# Side-chain changes in a minibinder against the 5'-nucleotidase SurE

The target is the 5'-nucleotidase SurE from Haloarcula marismortui.

Target sequence: MDEPTILLTNDDGIESAGLRAVYDGLSTVGDVTAVAPAEDQSAVGRAISHEVTVHEHELGYAVEGTPSDCVVAGLEALVTDTDLVVAGCNRGANLGAYVLGRSGTVSAAVEATFFDVPAMAVSMYIPVREDAAFADIEANGDSYREAAKATTYLADHAVDAGVFEQCDYLNINAPVAEWGDAQMTVTRPSHLYEMDAEQDGDAVTLHDRIWEHMADGDIPDPEGTDRRAVVDGKVSVSPLTAPHTTEHHEALDAIAETYEPDDGGEAAD

Starting binder, a 72-residue minibinder: SRAERRAAYQQRMDELSDQFQEIMAGFPREIEEAGGEEQEAVKQEYREKFKQFFEAYNQFFAQFEAAERADQ

The predicted pose of the binder on its target:
């Protein structure tokens, strides 16, 4: 396509440095309108509202709502004929299969896929290691250069090349620019999952032990995973599908056939 | 062995990543070199390249999931 119409959203809010960096990059290859939350909406997943308030903004629209609200309002009311939805750039990586349902950034991309619009979620990995090279990274606009470059490259060519005929959306994780120039690699989300919990009285603390591995720089993830690629200083591109798949299960069909939908609930009355 | 299967899997994933990057790098060059109506032929060629890539990627990913379940 000669100049795609791009809807840009995020979960960090329309004023975030990450959104501006991606907006500037995408504007070199497309007609970009930002439709993004007025305030930070981290950790809301795919929450959706009944009604939202929209305000004009120099980049497009600020929405009093969630990232999913922004995608729906943008695609169905505010931006006509959108060719591509981009969510990002998130401050902080979105790595691993378990994160895909939690991330507002990923959730915005997923929302777009149900409208049959190609989508990309883009996040920036801020190294958790404490060596001197990364101790003072402030995550300003220049920090997002690798994320913006990778996103712009894919937006410029991927739709016309047919990438989205084979996947619903791309999940992109790029290292901070302070790490250096990054190569791009195709990955899958890591299936590593090491959540833990510790109770102290009435309080339960939840631990994501994967971040301890990342802080040590000695992760168990193999080559080809998103986490390995990003820790090695590469841009990770994971092609994904949005609808959950199903499997035919003959034993389950047989079990379902014996289920009696009687009025046993009356006994509970 | 389990270690040998993991090493072979990692090597295959590296090959798939190199394939993807080669296709992506080639597309903008060839589309720029194509004039006018020749661009549609280049687009069709790259659609086929990506179709073949994603078939291989999805097939290998399905094999990986099956192997991981068998190891549990």
């Amino acid at each position: 396509m000669d100049e795609p119409t791009i809807l840009l959203t995020n979960d960090d809010g329309i004023e975030s440095a990450g959104l501006r960096a991606v907006y500037d990059g995408l504007s070199t290859v497309g007609d970009v309108t930002a439709v993004a939350p007025a305030e930070d909406q981290s950790a809301v997943g795919r929450a959706i509202s009944h009604e939202v308030t929209v305000h004009e903004h120099e980049l497009g629209y600020a929405v009093e709502g969630t990232p999913s609200d922004c995608v729906v309002a943008g695609l169905e009311a505010l931006v006509t004929d959108t060719d591509l939805v981009v969510a990002g750039c998130n401050r902080g990586a979105n790595l691993g299969a378990y994160v895909l349902g939690r991330s507002g950034t990923v959730s915005a991309a997923v929302e777009a896929t149900f409208f049959d619009v190609p989508a990309m979620a883009v996040s920036m990995y801020i190294p958790v290691r404490e060596d001197a090279a990364f101790a003072d990274i402030e995550a300003n606009g220049d920090s997002y250069r690798e994320a913006a470059k990778a996103t712009t490259y894919l937006a410029d060519h991927a739709v016309d090349a047919g990438v989205f005929e084979q996947c619903d959306y791309l999940n992109i994780n790029a290292p901070v620019a302070e790490w250096g120039d990054a190569q791009m690699t195709v990955t899958r989300p890591s299936h590593l999952y090491e959540m833990d919990a510790e109770q102290d009285g009435d309080a339960v603390t939840l631990h994501d032990r994967i971040w301890e591995h990342m802080a040590d720089g000695d992760i168990p993830d193999p080559e080809g995973t998103d986490r390995r690629a990003v820790v090695d200083g590469k841009v990770s591109v994971s092609p994904l599908t949005a609808p959950h798949t199903t499997e035919h299960h003959e034993a389950l069909d047989a079990i379902a056939e014996t289920y009696e939908p009687d009025d046993g609930g009356e006994a509970a009355d | 062995s389990r270690a040998e299967r993991r090493a072979a899997y990692q090597q295959r994933m590296d090959e798939l990543s190199d394939q993807f990057q080669e296709i992506m790098a080639g597309f903008p060059r060839e589309i720029e070199e194509a004039g006018g109506e020749e661009q549609e032929a280049v687009k069709q060629e790259y659609r086929e390249k990506f179709k073949q890539f994603f078939e291989a990627y999805n097939q290998f990913f399905a094999q990986f999931e099956a192997a991981e379940r068998a190891d549990q």

All structures and binding outcomes described here are computational predictions, not measurements.

## 1. Variant p.Ser17Tyr

The model estimates that p.Ser17Tyr greatly diminishes binding relative to the starting design, which serves as the first template. Ser17, in the binder's first helix, lies against a strand of the target, where it hydrogen-bonds to Thr185 and to the backbone of Val186. The variant cannot be placed on the target with confidence, so its contacts are unknown. A serine hydroxyl reaches a backbone only at close range, and a tyrosine ring is probably too bulky to preserve that arrangement.

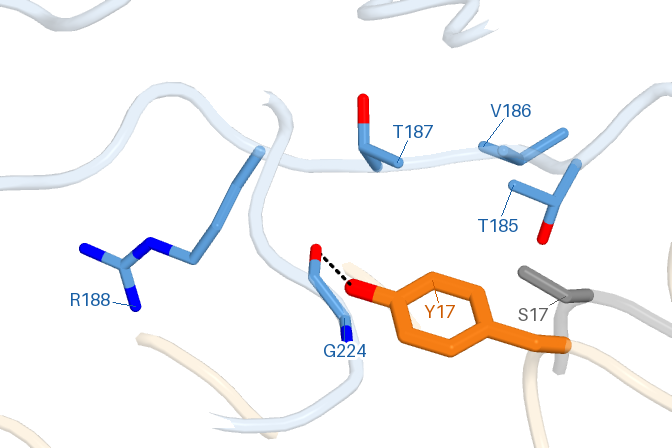
The p.Ser17Tyr change near target Thr185, Val186 and Thr187, with the old side chain in gray, the new one in orange and target residues in blue. Only one of the repeated predictions is pictured each time, with dashes for its possible hydrogen bonds; the description keeps to bonds found in a majority of the models.

## 2. Variant p.Gln10Asp + p.Phe20Lys

Assessed against the target, p.Gln10Asp + p.Phe20Lys shows a large loss in predicted affinity. In the template's first helix, Gln10 rests against Glu223 in a target loop, and Phe20 covers the target's Val186. No reliable pose emerges for the variant. Lysine brings a charge to a hydrophobic contact, while aspartate shortens the reach of position 10 and sets an acid near another acid. Either could be costly, and the two are not separable here.

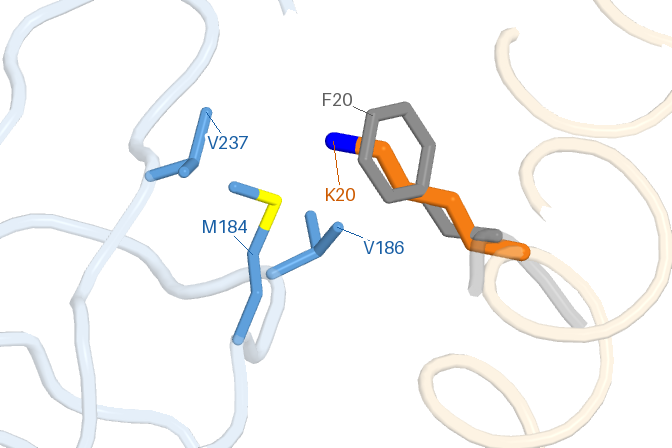
The p.Phe20Lys change near target Met184, Val186 and Val237, with the variant laid onto the earlier design's pose.

## 3. Variant p.Gln10Arg + p.Phe54Ala

In a word, the prediction for p.Gln10Arg + p.Phe54Ala is worse. Phe54, in the binder's second helix, sits against the target's Val163, Gln166 and Pro239, and alanine is too small to span that surface. Arginine at position 10 could in principle pair with the target's Glu223, but the modelled complex is too uncertain to show whether it does. The missing ring is a plausible cause, though it is not tested alone.

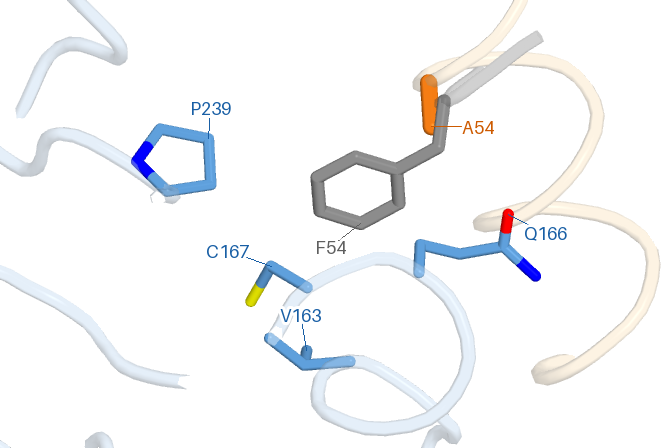
The p.Phe54Ala change beside target Val163, Gln166, Cys167 and Pro239.

## 4. Variant p.Pro28Leu + p.Ile31Leu

For p.Pro28Leu + p.Ile31Leu, binding is expected to be far weaker than the template's. Both positions belong to the binder's first helix: Pro28 leans on His157 in a target helix, whereas Ile31 has no lasting contact with the target. The variant finds no dependable placement, and the old contacts explain little. Proline constrains the backbone, so replacing it may reshape this stretch of helix, while the change at position 31 could disturb the binder's own packing.

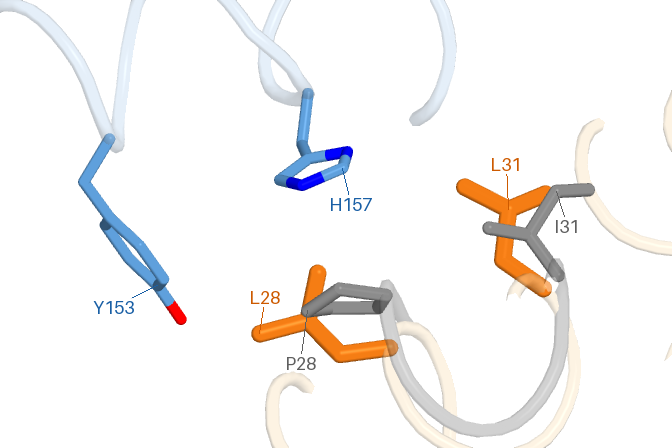
The p.Pro28Leu + p.Ile31Leu changes near target Tyr153 and His157, with the variant laid onto the earlier design's pose.

## 5. Variant p.Phe20Val + p.Phe27Tyr

Put simply, p.Phe20Val + p.Phe27Tyr is predicted to make the binder hold the target much less tightly. The template's Phe20 meets target Val186, and its Phe27 lies across target His157, Asp160 and Ala161. The variant's position is again unresolved. Valine remains hydrophobic but is shorter and less suited to a helix, and tyrosine adds a hydroxyl that needs room and a polar partner. Hydrophobicity alone appears insufficient at one or both sites.

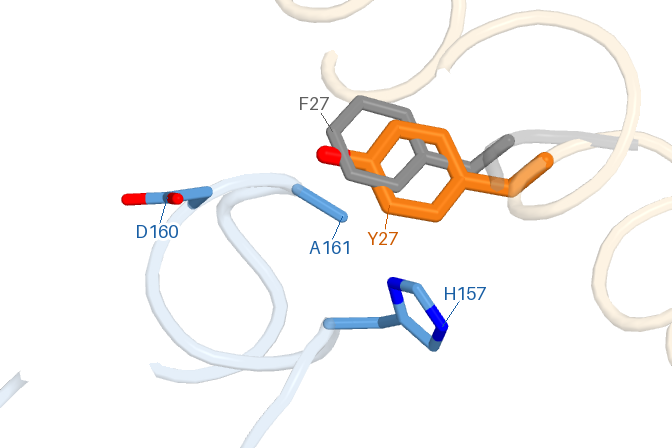
The p.Phe27Tyr change beside target His157, Asp160 and Ala161.

## 6. Variant p.Ala3Glu + p.Gln10Glu

The p.Ala3Glu + p.Gln10Glu variant is predicted to gain affinity, and it becomes the template. Position 3, near the start of the first helix, has no persistent target contact before or after. Glu10 keeps the contact that glutamine makes with target Glu223 and adds Pro222, which the binder's Tyr9 now also touches.

Charge complementarity does not explain this, since an acid now neighbours an acid. A closer fit to the loop may contribute, and glutamate near a helix's amino terminus can stabilise the helix. Neither change can be credited individually.

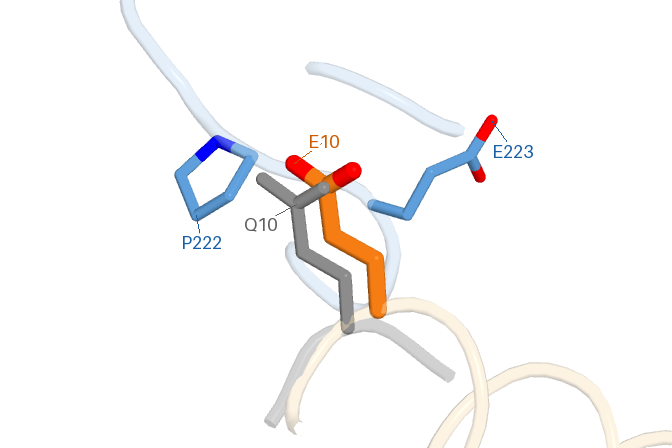
The p.Gln10Glu change beside target Pro222 and Glu223.

## 7. Variant p.Gln21Asn

The model estimates that p.Gln21Asn strengthens binding, and this change is also carried forward. In the first helix, Gln21 both hydrogen-bonds to the backbone of target Met184 and presses against that residue. Asn21, one methylene shorter, keeps the hydrogen bond without the packing, and in the second helix the binder's Tyr46 gains a contact with target Ala161. The shorter amide may make the same bond with less flexibility to give up, or let the binder seat a little differently.

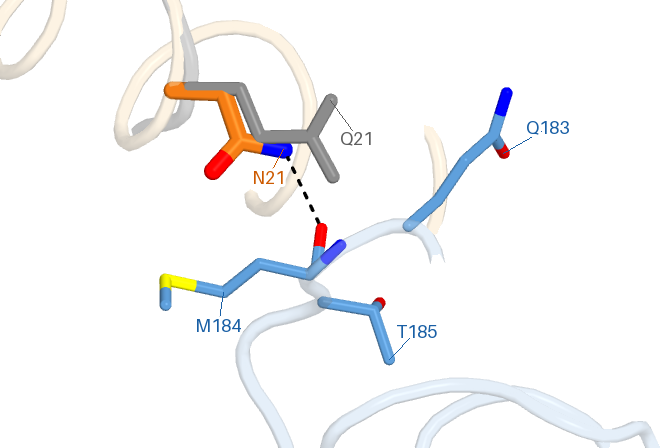
The p.Gln21Asn change beside target Gln183, Met184 and Thr185.

## 8. Variant p.Phe53Ser + p.Phe54Leu

Evaluated against the target, p.Phe53Ser + p.Phe54Leu gives a steep fall in computed affinity. Of these second-helix neighbours, Phe53 only grazes target Val186, while Phe54 engages target Val163, Gln166 and Pro239. The model offers no trustworthy complex for the variant. As with the earlier alanine, a smaller residue at position 54 may leave this patch poorly covered. Serine at position 53 also removes hydrophobic bulk that could support the binder's fold, so the cause remains ambiguous.

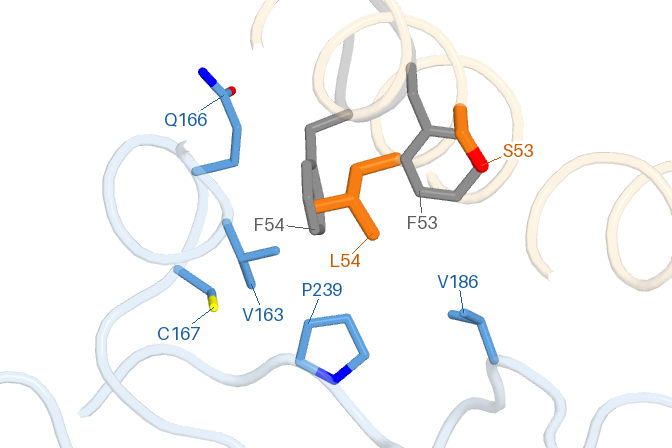
The p.Phe53Ser + p.Phe54Leu changes near target Val163, Gln166, Val186 and Pro239.

## 9. Variant p.Glu10Leu + p.Tyr57Ile

Summed up in a word, the modelled binding of p.Glu10Leu + p.Tyr57Ile is weaker. In the template, Glu10 contacts target Pro222 and Glu223 and hydrogen-bonds to the latter's backbone, whereas Leu10 merely rests on Glu223. Tyr57, in the second helix, covers target Val186 and Pro239 and hydrogen-bonds to the backbone of Thr187, whereas Ile57 reaches only Val186. The binder's Tyr46 also leaves target Ala161. Both new side chains lack a polar tip, so lost backbone bonds and reduced packing together offer a likely explanation.

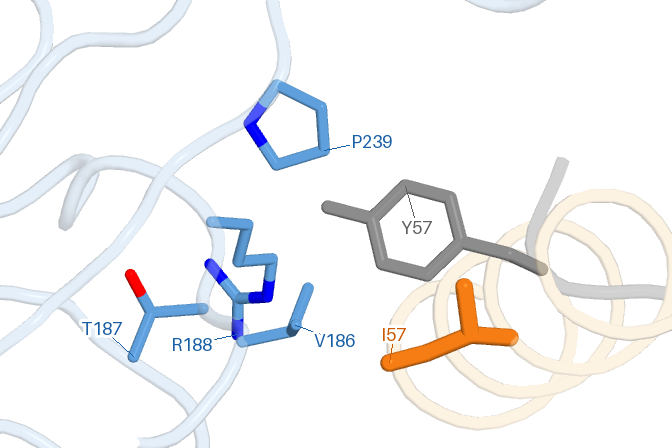
The p.Tyr57Ile change beside target Val186, Thr187, Arg188 and Pro239.

## 10. Variant p.Phe50Trp + p.Phe61Asn

For p.Phe50Trp + p.Phe61Asn, binding is expected to be about on par with the template's, and the template is retained. In the second helix, Trp50 covers target Ala161 and Val163 just as phenylalanine does, while Asn61 only brushes the target's Arg188, on which Phe61 rests.

Elsewhere, the binder's Arg6 bonds to the backbone of target Asp221 but approaches the like-charged Arg228, and binder Phe54 reaches target Cys167. Binder Phe27, Lys43 and Tyr46 lose contact with target His157, Asp160 and Ala161, respectively. These shifts may roughly cancel.

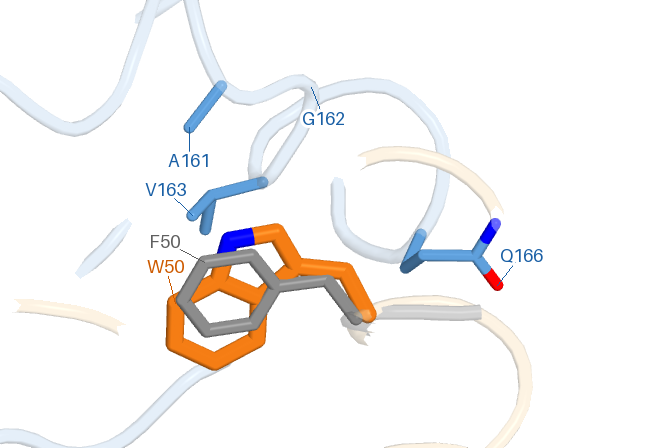
The p.Phe50Trp change beside target Ala161, Gly162, Val163 and Gln166.

## 11. Variant p.Gln39Ile + p.Tyr46Phe

In short, p.Gln39Ile + p.Tyr46Phe is predicted to leave the binder holding the target much as before, and it is not adopted. The binder's Gln39 has only a glancing contact with target Met1, which isoleucine does not sustain. Phe46 touches target Ala161 more lightly than Tyr46 does. Both second-helix positions seem peripheral, so added hydrophobicity has little to act on.

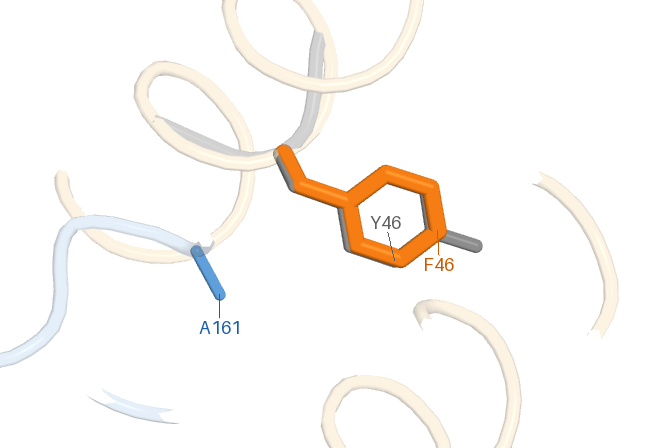
The p.Tyr46Phe change beside target Ala161.

## 12. Variant p.Asp14Arg + p.Glu65Asp

The p.Asp14Arg + p.Glu65Asp variant is expected to gain affinity, and it replaces the template. In the first helix, Asp14 sits close to the target's similarly charged Glu223, and Arg14 turns that encounter into a salt bridge. In the second helix, Glu65 hardly reaches target Arg188 and His191, whereas the shorter Asp65 forms a salt bridge with Arg188.

The binder's Tyr9 also picks up target Gly224. Like charges come together too, binder Arg6 with target Arg228 and binder Glu10 with target Glu223. The new ion pairs plausibly outweigh these, although their separate contributions are unknown.

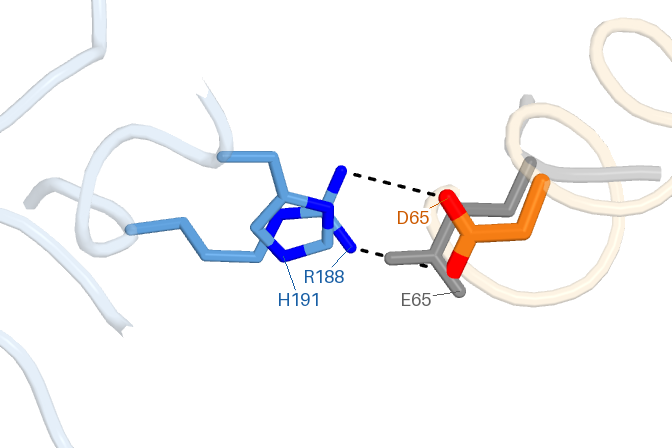
The p.Glu65Asp change beside target Arg188 and His191.

## 13. Variant p.Ser17Tyr + p.Asn21Tyr

By the model's estimate, p.Ser17Tyr + p.Asn21Tyr sharply reduces binding. Tyr17 still touches target Thr185, but gives up serine's hydrogen bonds to the strand and extends to Glu223 and Gly224, bonding to the Gly224 backbone. Tyr21 loses asparagine's bond to target Met184 and finds no stable partner.

The binder's Met24 and Pro28 gain contacts with target Tyr153, and its Lys43 pairs with target Asp160, but its Tyr9 and Glu10 lose some hold on the loop around target Pro222. Together with the first variant, this suggests that new contacts do not compensate for the lost strand hydrogen bonds.

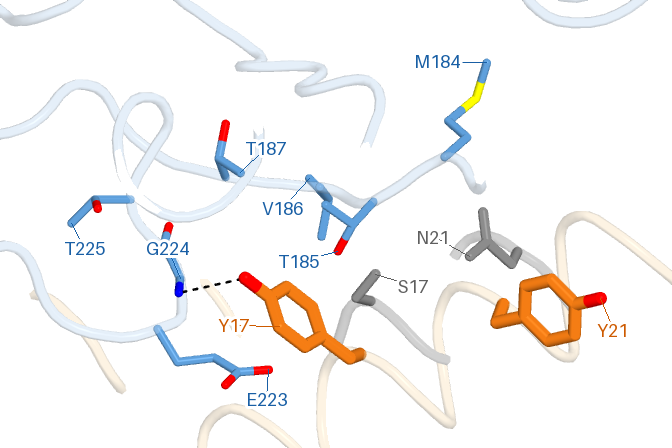
The p.Ser17Tyr + p.Asn21Tyr changes near target Met184, Thr185, Val186, Glu223 and Gly224.

## 14. Variant p.Phe27Glu

Modelled against the target, p.Phe27Glu shows a large loss in affinity. The template's Phe27 lies on target Asp160 and Ala161, whereas Glu27 only skims His157. The binder's Lys43 and Arg47 also stop packing against target Asp160 and Glu165, respectively. This single change isolates position 27: the site probably needs a nonpolar ring, and a carboxylate near the target's Asp160 may add repulsion.

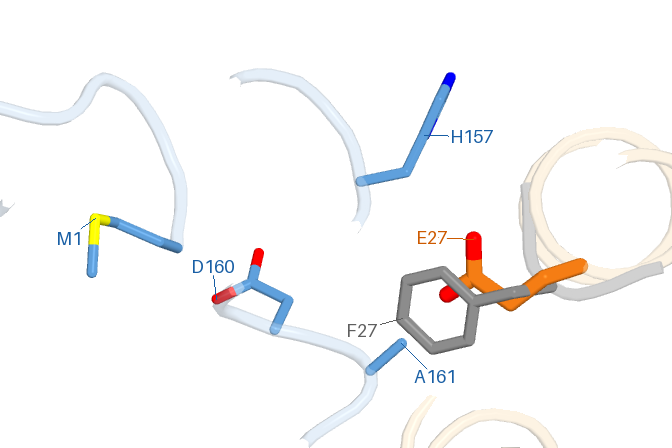
The p.Phe27Glu change near target His157, Asp160 and Ala161.

## 15. Variant p.Asn58Tyr + p.Phe61Asn

In a word, the prediction for p.Asn58Tyr + p.Phe61Asn is better, and both second-helix changes are kept. Asn58 has no consistent partner, while the longer Tyr58 hydrogen-bonds to the backbone of target Gln166. Asn61 maintains phenylalanine's contact with target Arg188, which the binder's Tyr9 now joins, although binder Met24 loses target Ala158. Because p.Phe61Asn also occurs in a neutral variant, the new hydrogen bond is an attractive explanation, but p.Asn58Tyr is not tested alone.

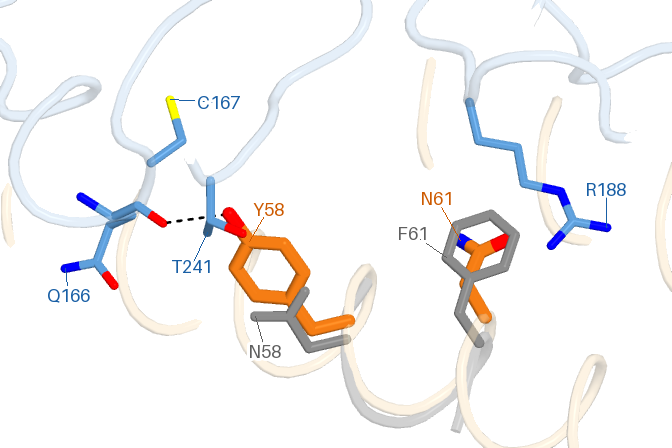
The p.Asn58Tyr + p.Phe61Asn changes near target Gln166, Cys167 and Arg188.

## The best design and what the target favors

The best design carries p.Ala3Glu + p.Gln10Glu + p.Asp14Arg + p.Gln21Asn + p.Asn58Tyr + p.Phe61Asn + p.Glu65Asp. It has a confidently modelled interface and is predicted to bind far better than the starting design.

Final sequence: SREERRAAYEQRMRELSDQFNEIMAGFPREIEEAGGEEQEAVKQEYREKFKQFFEAYYQFNAQFDAAERADQ

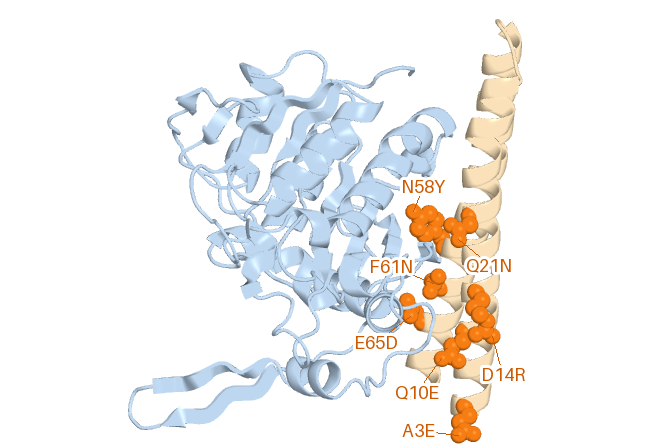
The whole final complex, with the target in pale blue, the binder in pale orange and side chains that differ from the start as orange spheres.

The predictions favor an aromatic centre on the binder: Phe20 on target Val186, Phe27 across His157, Asp160 and Ala161, Phe54 on Val163, Gln166 and Pro239, and Tyr57 on Val186 and Pro239. Only Phe27 is tested in isolation. Position 50 appears to accept either phenylalanine or tryptophan.

Around this centre, they favor polar groups of suitable length to reach the target's backbone: binder Ser17 and Asn21 along the strand from Met184 to Val186, Tyr57 at Thr187, Tyr58 at Gln166 and Glu10 at Glu223. The favored design also pairs binder Arg14, Arg47 and Asp65 with target Glu223, Glu165 and Arg188, respectively.

The predictions disfavor a bulky ring at binder position 17 and an acid at position 27. On the weaker evidence of paired changes, they also argue against shrinking or charging the central aromatics, replacing backbone-bonding side chains with aliphatic ones, and disturbing the helix around Pro28 and Ile31.